The surface this binder covers is a mostly hydrophobic patch of helix and loop, rimmed with charged side chains, on a carrier domain-containing protein from Micrococcales. The binder is a helical minibinder of 93 residues. All structures and binding effects described here come from prediction, not from measurement.

Target sequence: MTATTRPPVPTREQALADLVDVLGVGGSAAHEIGLDDDLTDHGLDSVRLMALLERWRAAGWPVEFAQVAVEPTLRGALRALGVPTP

Starting binder sequence: SDEEKELARRLFSGDEEKAESFFEEIIEAVKKKGKNKKAKEFFKNFIFYVIELQDLPLIEIMKKVAEENGGDDIIEKAIEILKDALEDLEKAQ

In silico complex, binder last:
């Protein structure tokens, strides 16, 4: 049996796209989000974070609020999703 | 902001179980990671948006959940803030 209709973890590109969409930043600004940048400086708050997590959970990627809230960076979010980071 | 209020409204509107679960997650985060400055900031930010929606049943639910999970200073402060907000809304009829 091959894989399900969903990948077991998102790609880095998928996760970044979801993050950018929730934050409301433009495409070139998205490329300027460093792996360790504080996402609250890019507009992440509790409501936007929960909206992001709900989207990821609906896609089959369970992530807890606490996992991201303690390190609100792209690296922290990718780690919570199980996506490898450099 | 108005976009953030609308997002909060969509997340919580008409689904009290979802609202309770979301708040319980945030409370658990701040209780277990309570010295983490960022977790505290997200908690305070959430309380702010709850109050800004001016939804009396929602604020009552959030106060009840906070009271069931009290013991930390930040949660006790949130209980007082939610209580004051309820009183203000009840007086405004």

At the start, the binder's first helix lies over target V47, R48 and A51. Its second crosses target M50, F65, A66 and V70, with salt bridges to E54 and R57. Its third runs past target D45 and S46 and sets binder F42 among target T40, L49, F65, A69 and P72. Every swap is in the binder, and each variant is built on and compared with the current lead, initially the starting design.

If we introduce A39V, what we see is tighter predicted binding. In the third helix, alanine only grazes target A69 and V70, while valine rests against both, so better filling of a hydrophobic gap is the likely reason. Binder E25 also gains a backbone hydrogen bond to target F65, although binder E3 loses its salt bridge to target R48. This variant becomes the current lead.

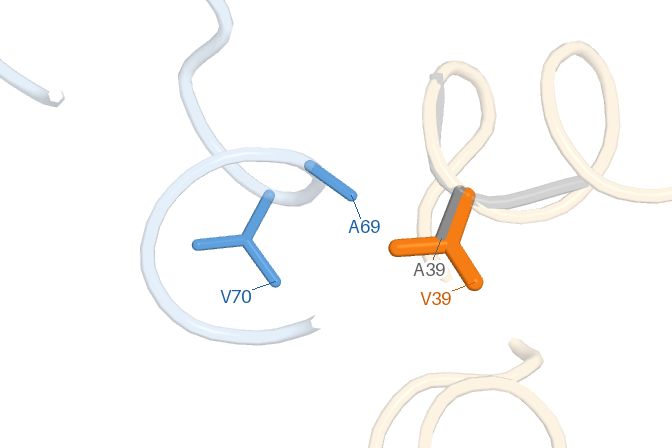
A39V beside target A69 and V70, with the old side chain gray, the new one orange and target residues blue. The close-ups each come from a single predicted structure, whose polar contacts are dashed; only those that persist from model to model count as bonds in the text.

With L7R, F12A and A29D, the binder is predicted to rank far below the current lead. No reliable bound arrangement emerges, so we have only the old contacts: binder L7 against target V47 and R48, F12 brushing target V47, and A29 against target A66. Placing charges at nonpolar contacts, one beside a like-charged arginine, could be costly, but no single swap can be blamed.

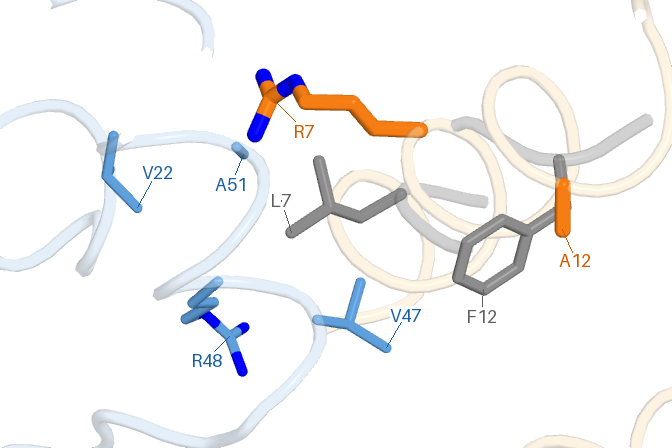
L7R and F12A laid onto the earlier design's pose, near target V47, R48 and A51.

The variant with E4T, Y49Q and G70A is predicted to bind more strongly. In the first helix, threonine trades a salt bridge with target R48 for a hydrogen bond and removes a negative charge near target D45. In the third, glutamine keeps tyrosine's contacts with target D45 and V47 and adds a hydrogen bond to the V47 backbone. Binder position 70, in a loop, stays off the interface. Less repulsion and better hydrogen bonding may both help, and all three swaps carry forward.

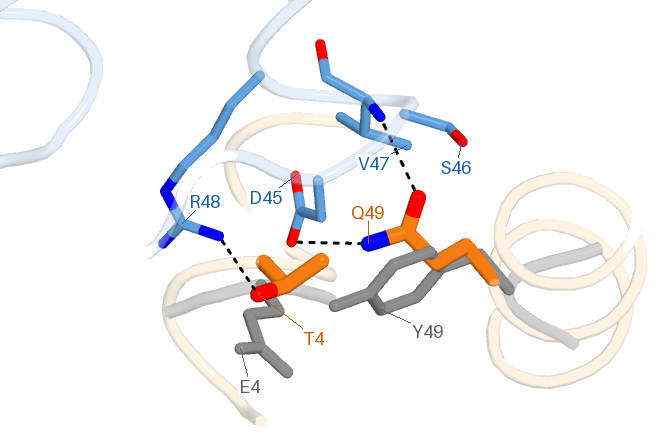
Y49Q and E4T with target D45, S46, V47 and R48.

When L7V, I26M and F42K are evaluated together, the predicted call is neutral. The shorter valine loses target A51, and methionine keeps isoleucine's contacts with target M50 and F65. Lysine gives up much of the ring's packing but still touches target L49 and F65, and it hydrogen bonds to target T40 and the L44 backbone, which may compensate. The current lead stays.

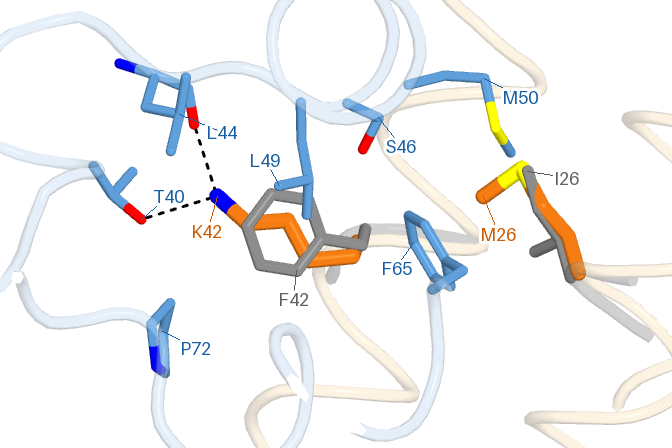
F42K and I26M with target T40, L44, L49, M50 and F65.

Predicted binding after F42V is much weaker. Valine keeps the backbone hydrogen bond to target S46 and touches S46 and F65, but no longer reaches T40, L44, D45, L49, A69 or P72. It presumably leaves the pocket underfilled and, unlike lysine, has no polar group to offer in return. The swap is dropped.

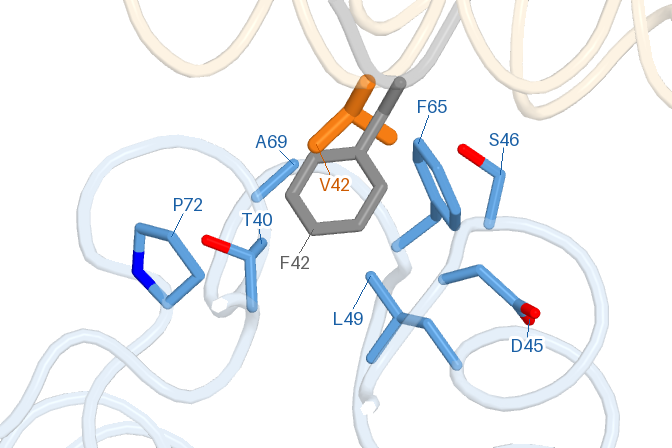
F42V among target T40, S46, L49, F65, A69 and P72.

The combination of F22I, K33F and M62F is worth a look, because it is predicted to improve binding. In the second helix, isoleucine keeps target M50 and lets go of E54, while phenylalanine at 33 covers target A66 as well as V70. Binder position 62, in the fourth helix, has no lasting target contact. A closer hydrophobic match is plausible, though the credit is shared. This is now the current lead.

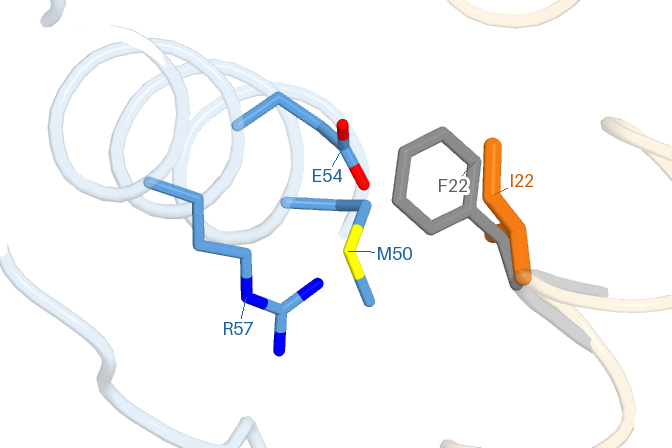
F22I near target M50, E54 and R57.

If we introduce F33Y and Q49P, the models show looser binding. Tyrosine keeps the contacts with target A66 and V70. Proline, however, loses the hydrogen bonds to target D45 and the V47 backbone and only skims V47. Since it can also distort a helix, it is the likelier cause. Neither swap is kept.

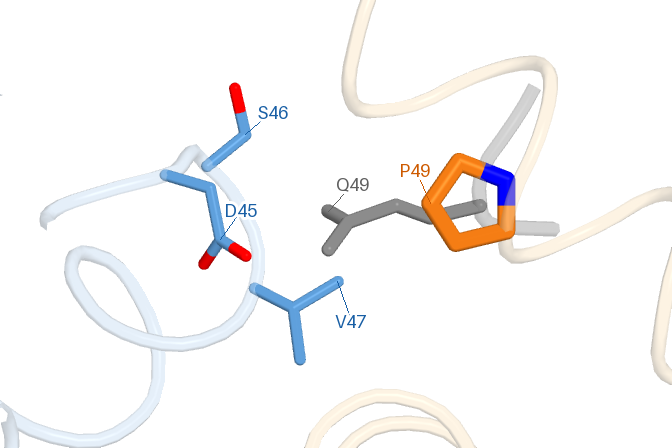
Q49P beside target D45, S46 and V47.

With L7D, F33R and K38R, the binder is expected to rank alongside the current lead. Aspartate nearly withdraws from target V47 and R48, and arginine at 33 keeps target V70 but loses A66. At 38, in the third helix, arginine preserves lysine's salt bridge to target D38 and its contact with P72. The lost packing has little apparent cost, which the contacts do not fully explain. The current lead is unchanged.

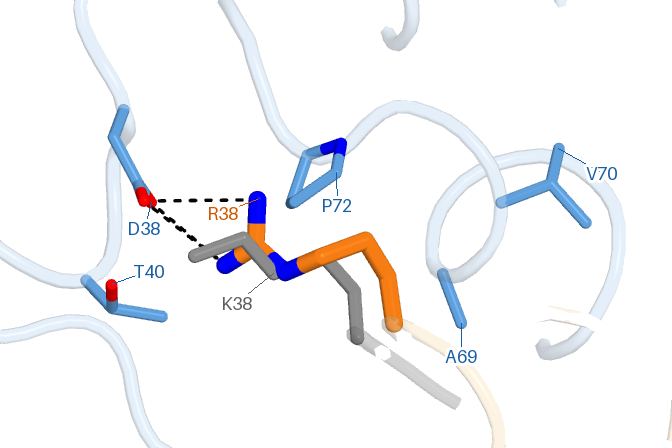
K38R with target D38, T40 and P72.

The E25A variant is predicted to bind far less strongly, and it yields no trustworthy model of the complex. In the second helix, glutamate forms a salt bridge with target R57, hydrogen bonds to the backbone of target F65 and leans against that residue. Alanine's methyl group can make neither polar interaction. As this is a lone swap, we can infer that binder E25 is an anchor, and it stays.

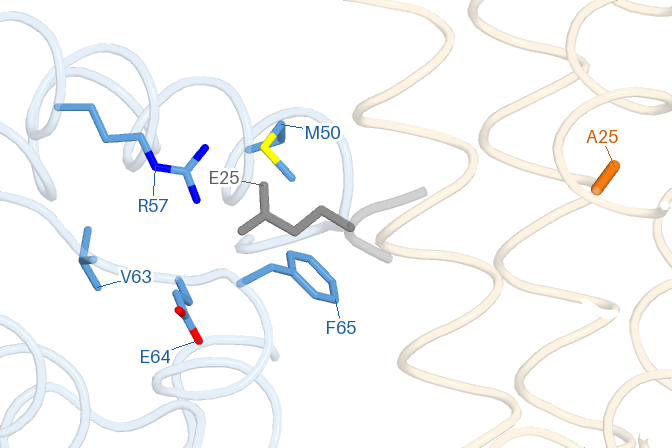
E25A laid onto the earlier design's pose, near target M50, R57 and F65.

Evaluated for their effect on binding, I22M and N36V draw a neutral prediction. Methionine touches target M50 just as isoleucine does. In the loop after the second helix, valine loses asparagine's hydrogen bond to the target V70 backbone and most of its contact there. That bond seems dispensable, or is offset by a new one from binder K38 to target T40. We keep the current lead.

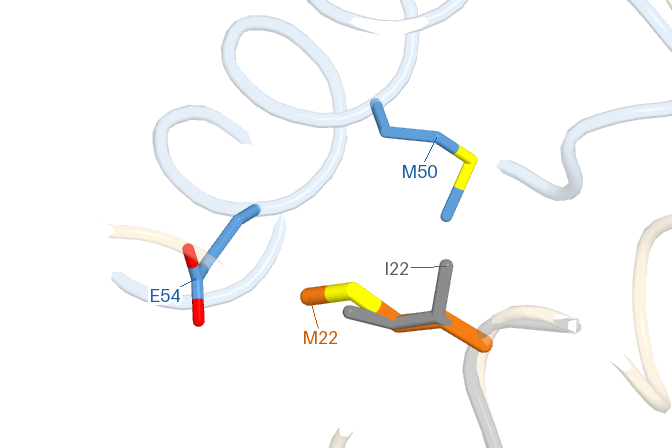
I22M next to target M50 and E54.

Binding after K18N, F42S and F46M is predicted to be about the same. Asparagine loses the salt bridge to target E54. Serine surrenders most of the pocket but touches target F65 and adds a hydrogen bond to target S46, while methionine reaches target V47 as well as S46. Those gains may explain why a small residue at 42 is tolerated here when valine is not, though the contacts cannot settle it. Nothing carries forward.

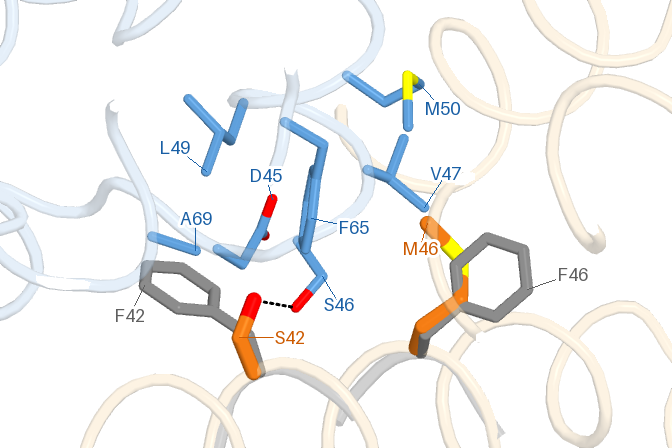
F42S and F46M with target S46, V47, L49 and F65.

The set E25D, F42Y and N45D is worth a look, because it barely moves predicted binding. Aspartate at 25 retains glutamate's interactions with target R57 and F65. Tyrosine fills the pocket and hydrogen bonds to the target L44 backbone, though the backbone bond to target S46 is lost. Aspartate at binder position 45 keeps asparagine's hydrogen bonds to target S46 but brings like charge near the target's own D45. Gains and losses may cancel, and the current lead stands.

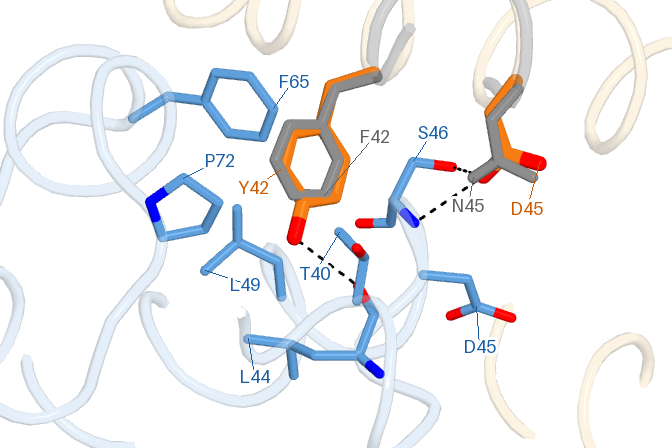
F42Y and N45D with target L44, D45, S46 and F65.

If we introduce F46A, we see steady predicted binding. The third-helix phenylalanine lies against target S46, which alanine scarcely reaches, and binder N45 loses its hydrogen bonds to that serine. Meanwhile binder K38 gains a bond to target T40 and binder F42 touches target L44. The ring at 46 appears to contribute little, but the swap is not adopted.

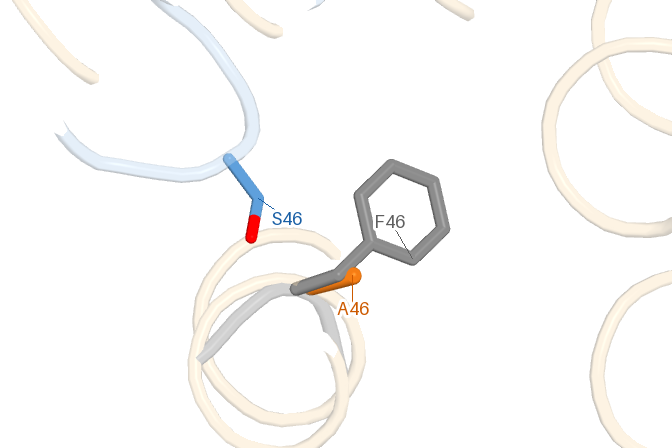
F46A beside target S46.

With F33Y alone, the binder is predicted to rank level with the current lead. Both rings cover target A66 and V70, and the hydroxyl finds no new partner. This strengthens the case that Q49P causes the predicted loss when the two are paired. Phenylalanine stays.

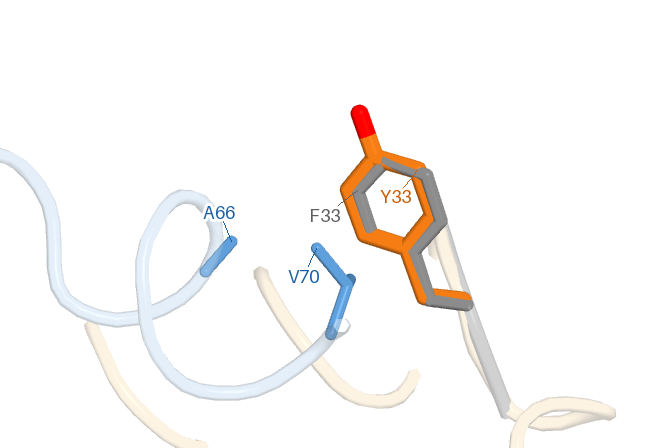
F33Y against target A66 and V70.

The variant with E25F, I26M and F46L is expected to bind less strongly. The ring at 25 spreads over target M50, L53, R57, E64 and F65, but forfeits the salt bridge and backbone hydrogen bond. Methionine at 26 loses target M50, while leucine stays against target S46. Broader packing seems a poor substitute for the carboxylate, although the other swaps may contribute. All three are dropped.

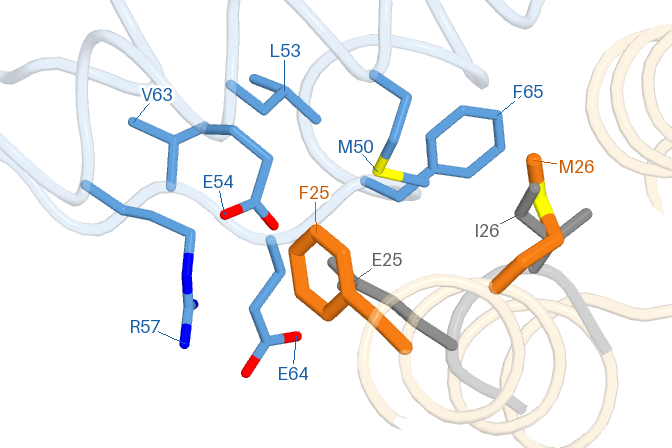
E25F and I26M with target M50, L53, R57, E64 and F65.

When I26D and Q49V are evaluated, the predicted call is strongly unfavorable, and the binder cannot be placed with confidence. Aspartate would put a charge where isoleucine meets target M50 and F65. Valine cannot reproduce glutamine's hydrogen bonds to target D45 and the V47 backbone. Either could do the damage, and neither is kept.

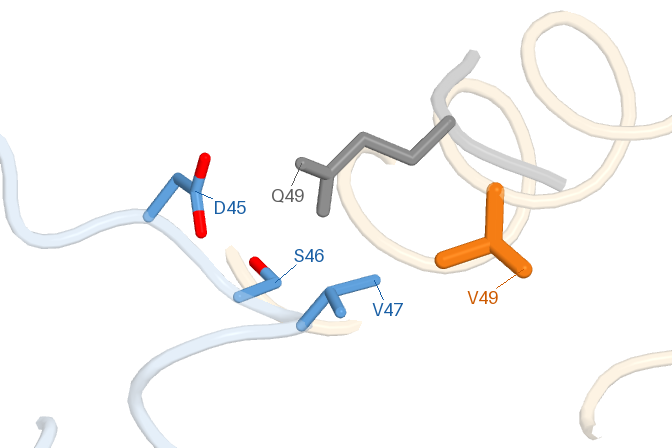
Q49V laid onto the earlier design's pose, near target D45, S46 and V47.

Predicted binding after F12L and F42Y is stronger. Neither residue at position 12, in the first helix, holds a steady target contact. Tyrosine keeps phenylalanine's packing and the backbone bond to target S46, and adds a hydrogen bond to the target L44 backbone, this time without an acid at binder position 45. That bond is a plausible source of the gain, but an indirect effect of F12L cannot be excluded. Both swaps carry forward.

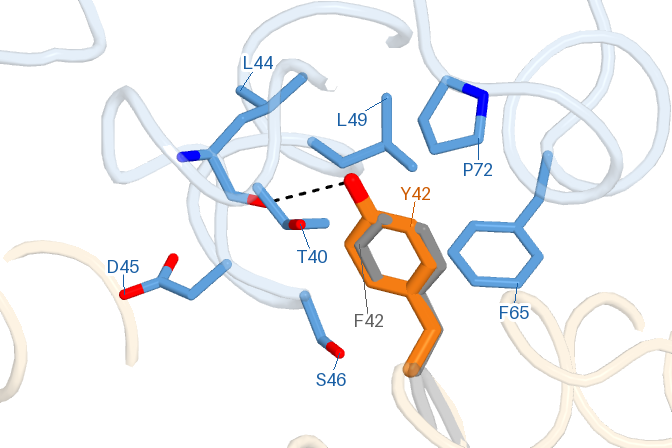
F42Y with target T40, L44, S46, L49, F65 and P72.

This last variant is the best overall. It carries E4T, F12L, F22I, K33F, A39V, F42Y, Y49Q, M62F and G70A, has a confidently modelled interface, and is predicted to bind far better than the starting design.

Final binder sequence: SDETKELARRLLSGDEEKAESIFEEIIEAVKKFGKNKKVKEYFKNFIFQVIELQDLPLIEIFKKVAEENAGDDIIEKAIEILKDALEDLEKAQ

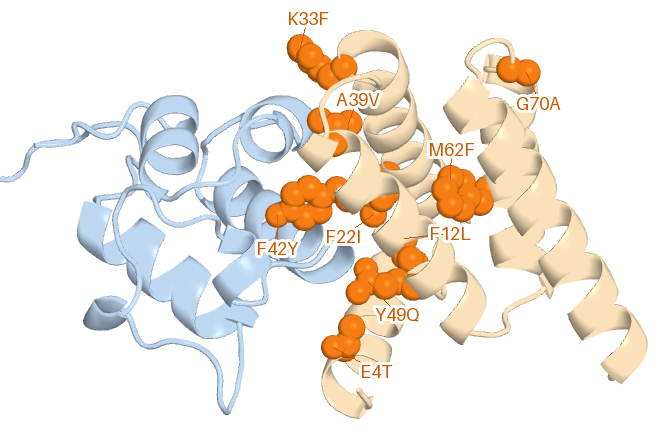
The final complex, with the target pale blue, the binder pale orange and side chains that differ from the start as orange spheres.

For this target, the predictions favor a hydrophobic contact surface held by a few well-placed polar groups. Binder position 25 wants a carboxylate facing target R57 and the F65 backbone. Position 42 does best with an aromatic ring in the pocket around target L49, F65 and P72, with tyrosine also reaching the L44 backbone; lysine and serine are tolerated alongside other swaps. Position 49 favors a hydrogen-bonding side chain such as glutamine for target D45 and V47. Valine at 39 suits target A69 and V70, and the best designs keep nonpolar residues at 22, 26 and 33 over target M50, F65, A66 and V70. Position 46 is forgiving.

The models argue against losing the acid at 25, and against valine at 42 and proline at 49. On evidence from combined swaps only, they also discourage valine at 49, acids at 26 or 29, arginine at 7, alanine at 12, and negative charge close to target D45.